# Substitutions in an antibody Fv modelled against an Asgard TusA family protein

The binder covered the N-terminal segment of the target and the neighbouring strands, a surface on which acidic side chains surround a small hydrophobic patch. The target was a sulfurtransferase TusA family protein from the Asgard group, possibly a single domain of it. All structures and outcomes described here came from computational prediction rather than measurement and may not reflect real binding.

Target sequence: MKADEFIDVTGKTCPMPVLLTKKKIRTVESGKILEIVGDFPPAKNNIENFLNTNGHEVVEIQEEGGIYHIFTKIKG

Starting Fv: VH: EVQLVESGGGLVQPGGSLRLSCAASGFSVSDYAVHWVRQAPGKGLEWVAYIQPDRDSDYYADSVKGRFTISADTSKNTAYLQMNSLRAEDTAVYYCARSLRKIDPGAMAYWGQGTLVTVSS VL: DIQMTQSPSSLSASVGDRVTITCRASQSVSRFLAWYQQKPGKAPKLLIYSTSYLQSGVPSRFSGSRSGTDFTLTISSLQPEDFATYYCQQRSGYTLTFGQGTKVEIK

Here is the predicted structure of the unmutated complex.
């Protein structure tokens, strides 16, 4: 799937990855795919919970080299 | 044993067109980001475009948007750069390169030898 | 696009010297920054990826680090084979940007 927007939250620990993701989403058009990239496992879970609770669709999660990539379809 | 071999460079007039090929072996071009990077004589590196068929992804530098099209033929394991409306500033050695990782296009671990494109009257 | 400014543009150094090359991003960027070495007539060679990770086969005298928008390549003890041009390259979303290069020459 093709991603439209990107945010890098690597090097950040809680709560910054979720807060930065929330801020980024405000600028992402409904229906677009946002790629969220991070390297702190507890924040990955918090981001997933935030996305699901706010009605965004997590379409793919991949991990490569200690880095997680969350691909999310943003809902308005 | 990952290998990338560029071809199709040559002399072309301004406003003309040229298609470069990047023949890949040791991996499937659909799995990784395959990039074109150019280097004008005596100058630095400039990223041009990449394609990753498995992610339905193609992206371009602003300097080439609307003029260049990147594509791939997975049956031939080959990526292409169609260059239209060529300008003198497009003169460069064109490299193709493959990303290190499948899902991160950001580092190019494998490079071809380059093919020279000269745009001159 | 984000601009990556390398400094210095060139430097002269002796074998054994510690060499530091800096790449500054024009705005806040991701940690997906790579360093490449290029010798005349050759394709670039990946040295460092994701700011600080050493590519396979690259000597441990090479290292990468970050402070804010400044990314640094360090060669702890310069060797004769290290005289080359070095480029940083940043991922900005789904586009990529190279620095202008730093030529390392023998003093």
């Amino acid at each position: 799937m093709k991603a439209d927007e990107f945010i890098d939250v690597t090097g950040k620990t809680c709560p910054m990855p979720v807060l930065l993701t929330k801020k980024k989403i405000r600028t992402v058009e409904s229906g677009k795919i946002l790629e969220i990239v991070g390297d702190f496992p507890p924040a990955k879970n918090n981001i997933e919970n935030f996305l699901n609770t706010n009605g965004h669709e997590v379409v793919e999660i991949q991990e490569e080299g200690g880095i997680y990539h969350i691909f999310t379809k943003i809902k308005g | 044993e990952v290998q990338l071999v560029e071809s199709g460079g040559g002399l072309v007039q301004p406003g003309g067109s040229l298609r470069l090929s990047c023949a890949a072996s040791g991996f499937s071009v659909s799995d990784y980001a395959v990039h074109w990077v150019r280097q004008a004589p005596g100058k630095g590196l400039e990223w041009v475009a990449y394609i990753q068929p498995d992610r339905d992804s193609d992206y371009y530098a602003d300097s080439v948007k609307g003029r260049f099209t990147i594509s791939a033929d997975t049956s031939k394991n080959t990526a292409y750069l169609q260059m239209n409306s060529l300008r003198a500033e497009d003169t460069a050695v064109y490299y193709c390169a493959r990303s290190l990782r499948k899902i991160d296009p950001g580092a190019m671990a494998y490079w071809g030898q380059g093919t020279l494109v000269t745009v001159s009257s | 696009d984000i601009q990556m400014t390398q400094s210095p543009s060139s430097l002269s150094a002796s074998v054994g010297d510690r060499v530091t090359i800096t790449c500054r991003a024009s705005q806040s960027v991701s940690r997906f920054l790579a360093w490449y070495q290029q010798k005349p007539g050759k394709a670039p060679k990946l040295l460092i990826y994701s700011t600080s990770y050493l590519q396979s086969g690259v000597p441990s005298r090479f290292s990468g680090s970050r402070s804010g928008t400044d990314f640094t390549l360090t060669i702890s003890s310069l060797q004769p084979e290290d005289f080359a041009t070095y480029y940083c390259q940043q991922r900005s979303g789904y586009t990529l940007t190279f620095g202008q290069g730093t030529k390392v020459e023998i003093k």

Heavy- and light-chain residues carry the prefixes H: and L:, and target residues have none. Numbering is sequential along each chain. Each variant was built on, and compared with, the current lead, the best design up to that point.

## Variant 1: R to F at position H:101

In the starting design, H:R101 of CDR-H3 lay against E64. Engineered into this design, the phenylalanine was predicted to tighten binding greatly, and the variant became the current lead.

H:F101 still rested on E64, while H:I103 reached F71 and the backbone of H:D104 gained a hydrogen bond to E64. The arginine had formed no salt bridge, so its charge may have contributed little, and the ring probably seated the loop better.

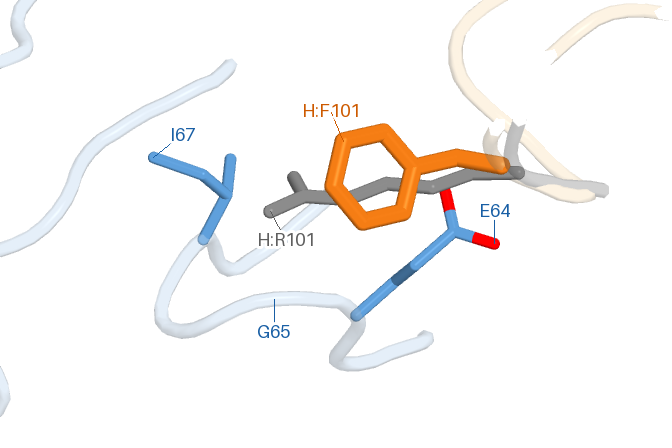
R to F at position H:101 beside target E64, G65 and I67, with the old side chain in gray, the new one in orange and target residues in blue. The close-ups each come from a single predicted structure, whose polar contacts are dashed; the discussion ignores those that don't recur across predictions.

## Variant 2: K to V at position H:102 and F to D at position L:32

H:K102 hydrogen-bonded to E64 through its backbone, and L:F32 of CDR-L1 packed against F6, D8 and V37. In the model, the paired substitutions appeared to compromise binding severely.

No reliable pose emerged. Removing a positive charge and placing a carboxylate near D8 could each be unfavourable on this acidic surface, but their effects could not be separated.

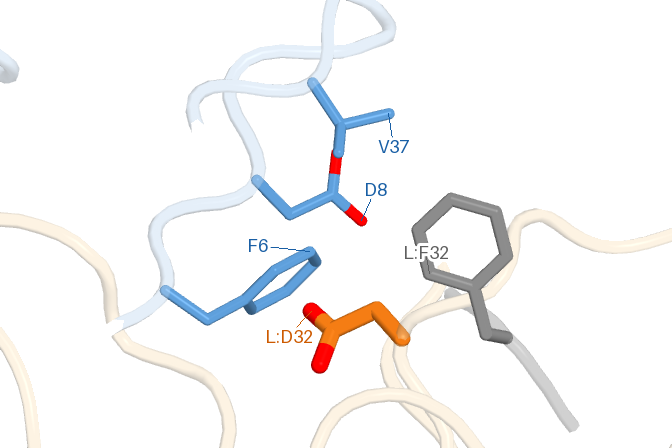
F to D at position L:32, with target F6, D8 and V37.

## Variant 3: K to S at position H:102

Here H:K102, with its backbone bond to E64, was changed alone. Once serine was introduced, the predicted interaction was badly undermined.

The binder again could not be placed with confidence. Since serine and valine can both make backbone hydrogen bonds, that contact did not explain the loss. Lysine may have supplied charge complementarity or supported the loop's shape.

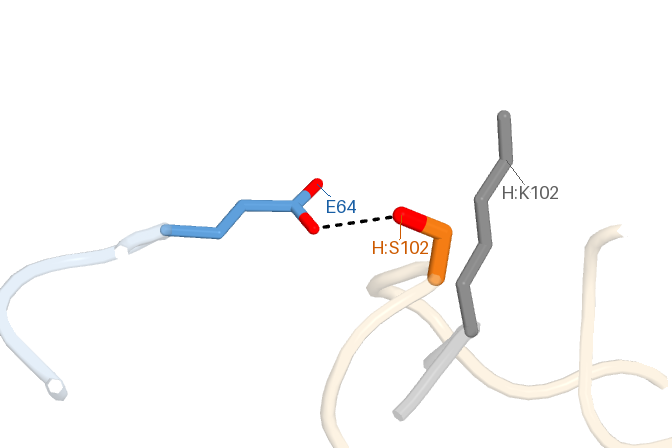
K to S at position H:102, with target E64.

## Variant 4: S to A at position H:57

H:S57 of CDR-H2 only grazed M1, K2 and A3. Carrying alanine there, the binder was predicted to bind about as well as the current lead, which was retained.

H:A57 packed against K2. The serine hydroxyl was apparently dispensable, and the added contact brought no clear benefit.

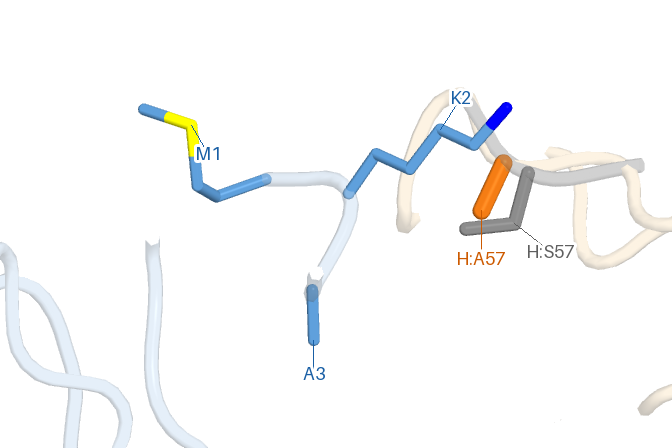
S to A at position H:57, with target M1, K2 and A3.

## Variant 5: L to W at position L:96

L:L96 of CDR-L3 had no persistent contact with the target. Introduced into the current lead, tryptophan loosened the modelled binding.

It made no lasting contact either, so the interface offered no direct explanation. The larger ring may have crowded the region where the heavy and light chains meet.

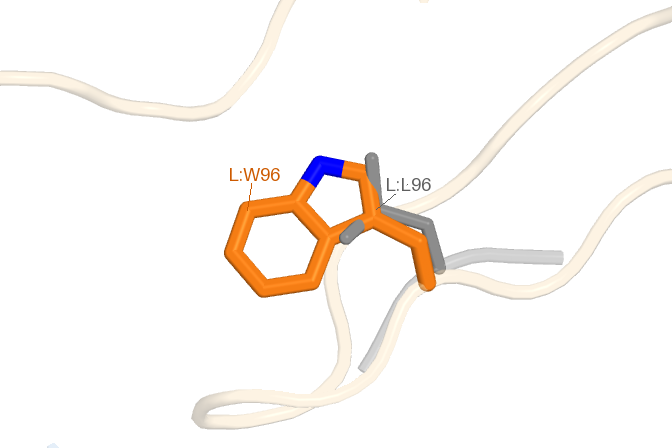
L to W at position L:96, with no target residue near enough to be drawn.

## Variant 6: F to S at position H:101 and F to L at position L:32

H:F101 rested on E64, and L:F32 on F6, D8 and V37. According to the prediction, replacing these rings appeared to weaken binding.

H:S101 hydrogen-bonded to E64, while L:L32 kept V37 but traded F6 and D8 for I67 and H69. CDR-L1 gained backbone bonds to D8 and T10 and a contact with D39. In CDR-H2, however, H:R55 lost F71 and its backbone bond to M1, and H:D58 lost its backbone bond to K2. The smaller side chains may have let the Fv shift, though neither could be singled out.

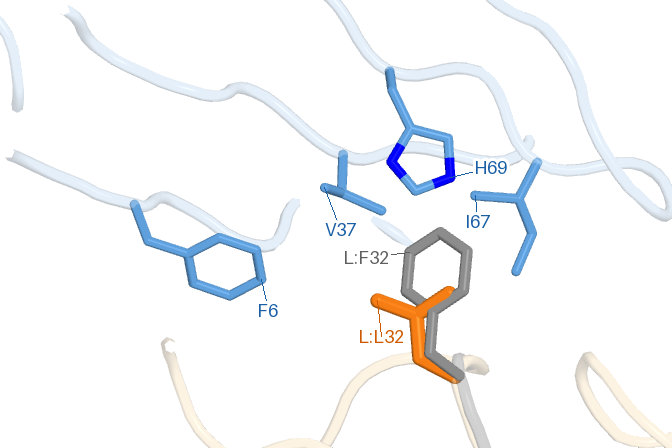
F to L at position L:32, with target F6, V37, I67 and H69, and the old binder superposed on the new pose.

## Variant 7: S to E at position H:57 and Y to R at position H:59

H:S57 lightly brushed the target's N-terminus, while H:Y59 packed on K2 and hydrogen-bonded to the A3 backbone. With these substitutions made, the computed interaction was greatly weakened.

The model found no dependable pose. Arginine would put a positive charge beside K2 in place of an aromatic surface, and glutamate might crowd the loop. Either could have contributed.

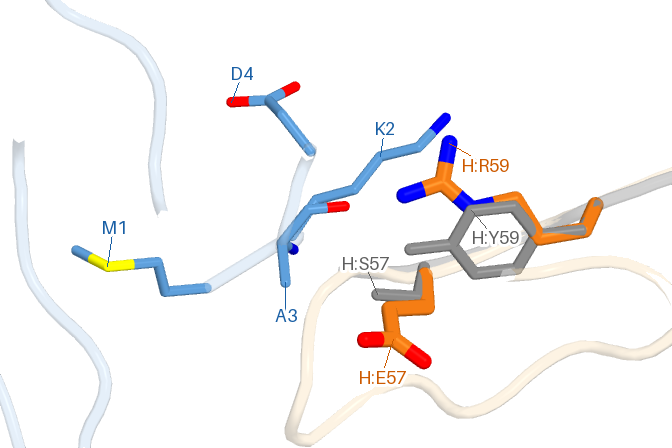
S to E at position H:57 and Y to R at position H:59, with target M1, K2, A3 and D4, and the variant superposed on the earlier design's pose.

## Variant 8: D to S at position H:56 and F to Q at position L:32

H:D56 made only glancing contact with M1 and K2, whereas L:F32 lay against F6, D8 and V37. Bearing serine and glutamine, the binder was expected to bind far worse than the current lead.

H:S56 remained peripheral, and L:Q32 merely skimmed the ring's former partners. Hydrogen bonds from H:D58 to K2, H:Y59 to A3 and L:R31 to D8 disappeared, despite new contacts elsewhere with H69, D8 and T10. Poorer hydrophobic packing was a plausible cause, as was the loss of negative charge near K2.

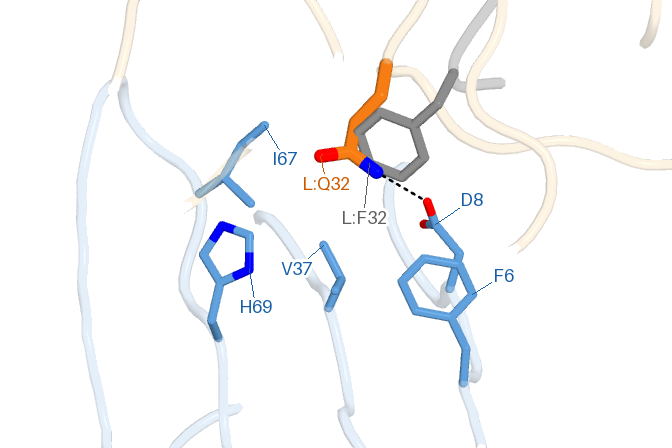
F to Q at position L:32, with target F6, D8, V37, I67 and H69.

## Variant 9: D to N at position H:58 and Y to E at position H:59

H:D58 held K2 through a salt bridge and a backbone hydrogen bond, and H:Y59 contacted K2 and the A3 backbone. Built into the current lead, the pair reduced predicted binding.

H:N58 no longer engaged the target steadily, H:E59 scarcely reached K2, and L:Y94 lost its hold on E5. Moving the negative charge along by one residue apparently could not replace the aspartate and tyrosine together.

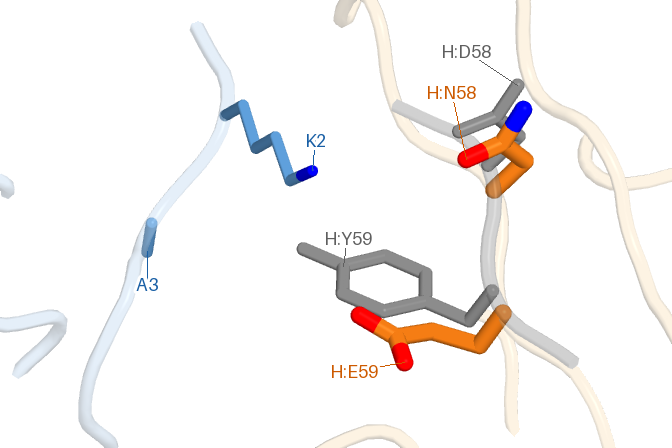
D to N at position H:58 and Y to E at position H:59, with target K2 and A3.

## Variant 10: S to E at position L:30

L:S30 of CDR-L1 sat against D8. In the calculation, glutamate appeared to impair binding sharply.

L:E30 touched F6 as well as D8, but H:I103 lost F71 and H:D58 lost its backbone bond to K2. Repulsion between the new carboxylate and D8 probably outweighed the extra packing.

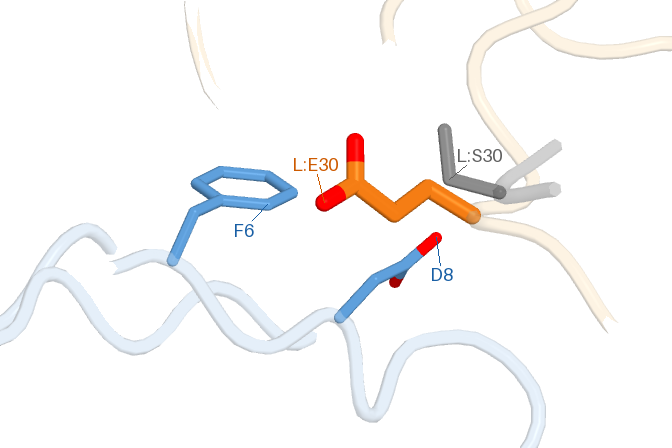
S to E at position L:30, with target F6 and D8.

## Variant 11: R to K at position L:31

L:R31 bonded to D8 through its backbone, and both packed against and hydrogen-bonded to T10. Once lysine was in place, the modelled interaction was essentially preserved, and the current lead was kept.

L:K31 retained the D8 bond and T10 packing, exchanging the T10 hydrogen bond for a salt bridge with D39. These changes may have balanced out, leaving either long, basic side chain suitable.

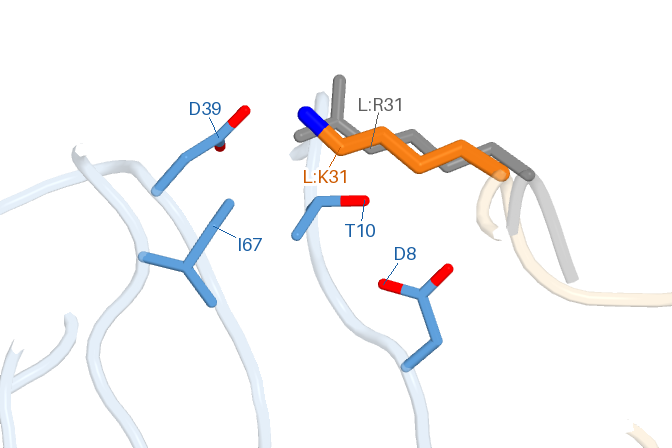
R to K at position L:31, with target D8, T10, D39 and I67.

## Variant 12: R to K at position L:91

L:R91 of CDR-L3 packed on F6 and formed a salt bridge with E35. Carrying lysine instead, the binder was predicted to bind much worse than the current lead.

L:K91 lost the salt bridge and barely reached F6, and H:I103 lost contact with F71. Charge alone was seemingly insufficient. The reach and flat guanidinium group of arginine probably let it engage the ring and the carboxylate at once.

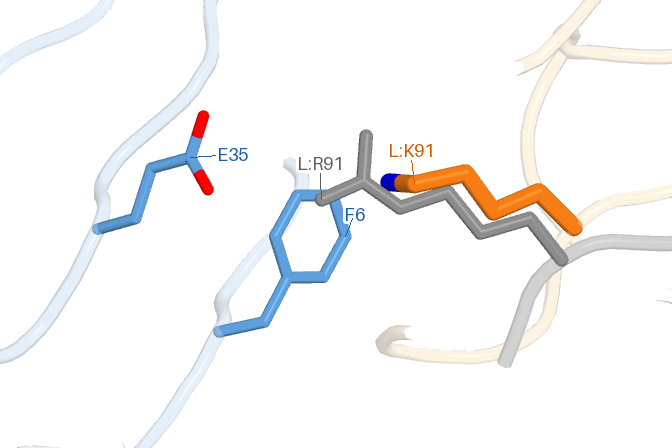
R to K at position L:91, with target F6 and E35.

## Variant 13: Y to F at position L:94

L:Y94 lay along A3, D4, E5 and F6, hydrogen-bonding to E35 and the E5 backbone. Engineered into the current lead, phenylalanine loosened the computed binding.

The ring kept its packing, but those hydrogen bonds vanished, which suggested that the hydroxyl helped anchor the loop. H:R55 gained a bond to the M1 backbone, while H:D58 lost its backbone bond to K2 and H:I103 left F71.

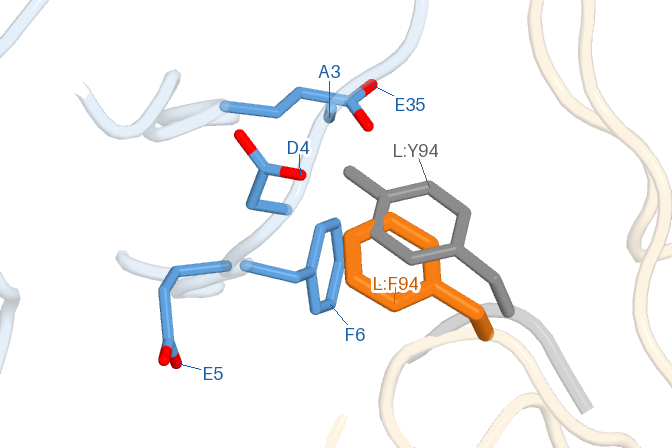
Y to F at position L:94, with target A3, D4, E5, F6 and E35.

## Variant 14: S to A at position H:57 and G to H at position H:106

H:S57 lay at the fringe of M1, K2 and A3, and H:G106 of CDR-H3 had no stable target contact. In the model, the combination appeared to boost binding, and it became the current lead.

H:A57 again packed on K2, while H:H106 stayed clear of the target. Because the alanine alone had been neutral, the gain probably required the histidine, by itself or in combination. The contacts did not explain it, although replacing glycine may have stiffened the loop.

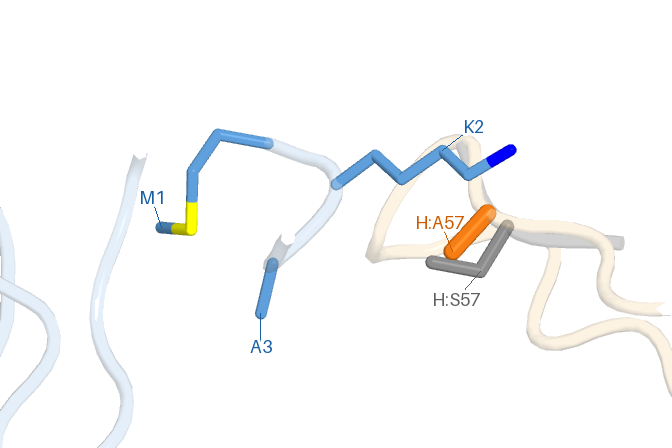
S to A at position H:57, with target M1, K2 and A3.

## Variant 15: D to S at position H:56 and A to T at position H:57

In the current lead, H:D56 grazed K2 and H:A57 packed against it. After these substitutions, the predicted interaction was strongly undermined.

H:S56 brushed M1 and K2, H:T57 still packed on K2, and L:Y94 exchanged packing on D4 for E35. Such small shifts hardly accounted for the loss. Serine at H:56 had also featured in variant 8, hinting that the aspartate mattered, but it was never tested alone and the branched threonine may have strained the loop.

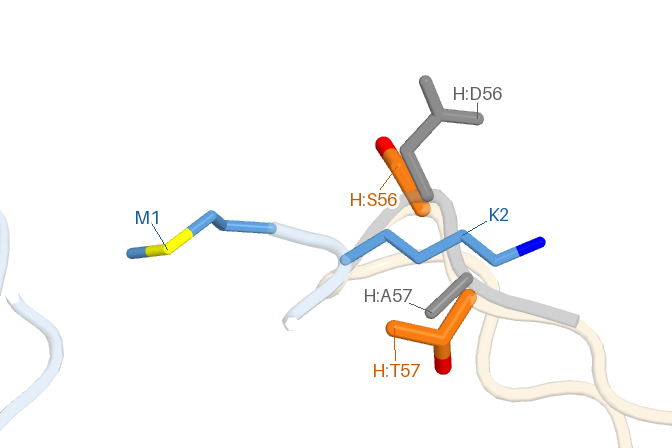
D to S at position H:56 and A to T at position H:57, with target M1 and K2.

## The resulting design and what the target favoured

The best design was variant 14, which carried R to F at position H:101, S to A at position H:57 and G to H at position H:106. It was predicted to bind far better than the starting Fv, with moderate confidence in the modelled interface.

Final Fv: VH: EVQLVESGGGLVQPGGSLRLSCAASGFSVSDYAVHWVRQAPGKGLEWVAYIQPDRDADYYADSVKGRFTISADTSKNTAYLQMNSLRAEDTAVYYCARSLFKIDPHAMAYWGQGTLVTVSS VL: DIQMTQSPSSLSASVGDRVTITCRASQSVSRFLAWYQQKPGKAPKLLIYSTSYLQSGVPSRFSGSRSGTDFTLTISSLQPEDFATYYCQQRSGYTLTFGQGTKVEIK

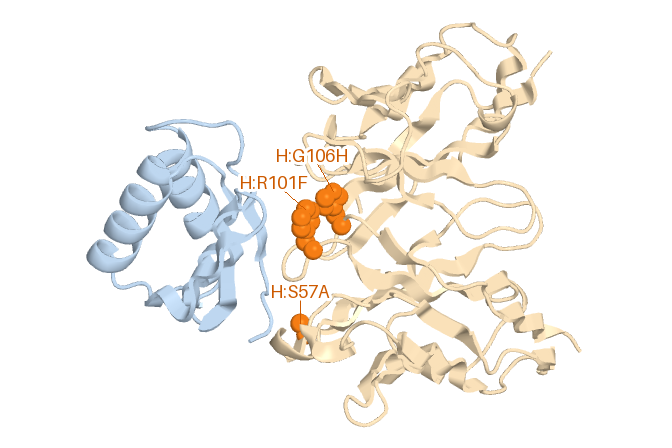
The whole final complex, with the target in pale blue, the binder in pale orange and side chains that differ from the start as orange spheres.

Around E64, the predictions favoured phenylalanine at H:101 and lysine at H:102, with H:I103 lying across Q62, E64, H69 and F71. At F6 and E35, they favoured arginine at L:91 and the hydroxyl-bearing ring of tyrosine at L:94. Either arginine or lysine suited L:31. Histidine at H:106 appeared helpful alongside H:A57, without touching the target.

The target's N-terminus was held by H:D58, H:Y59 and the untested H:R55, which also formed a salt bridge with E60. The predictions supported keeping this arrangement, a small residue at H:57, aspartate at H:56 and phenylalanine at L:32 over F6 and V37, although this evidence came mostly from paired substitutions. They disfavoured a negative charge next to D8, tryptophan at L:96, and even conservative substitutions that broke the polar contacts with E35.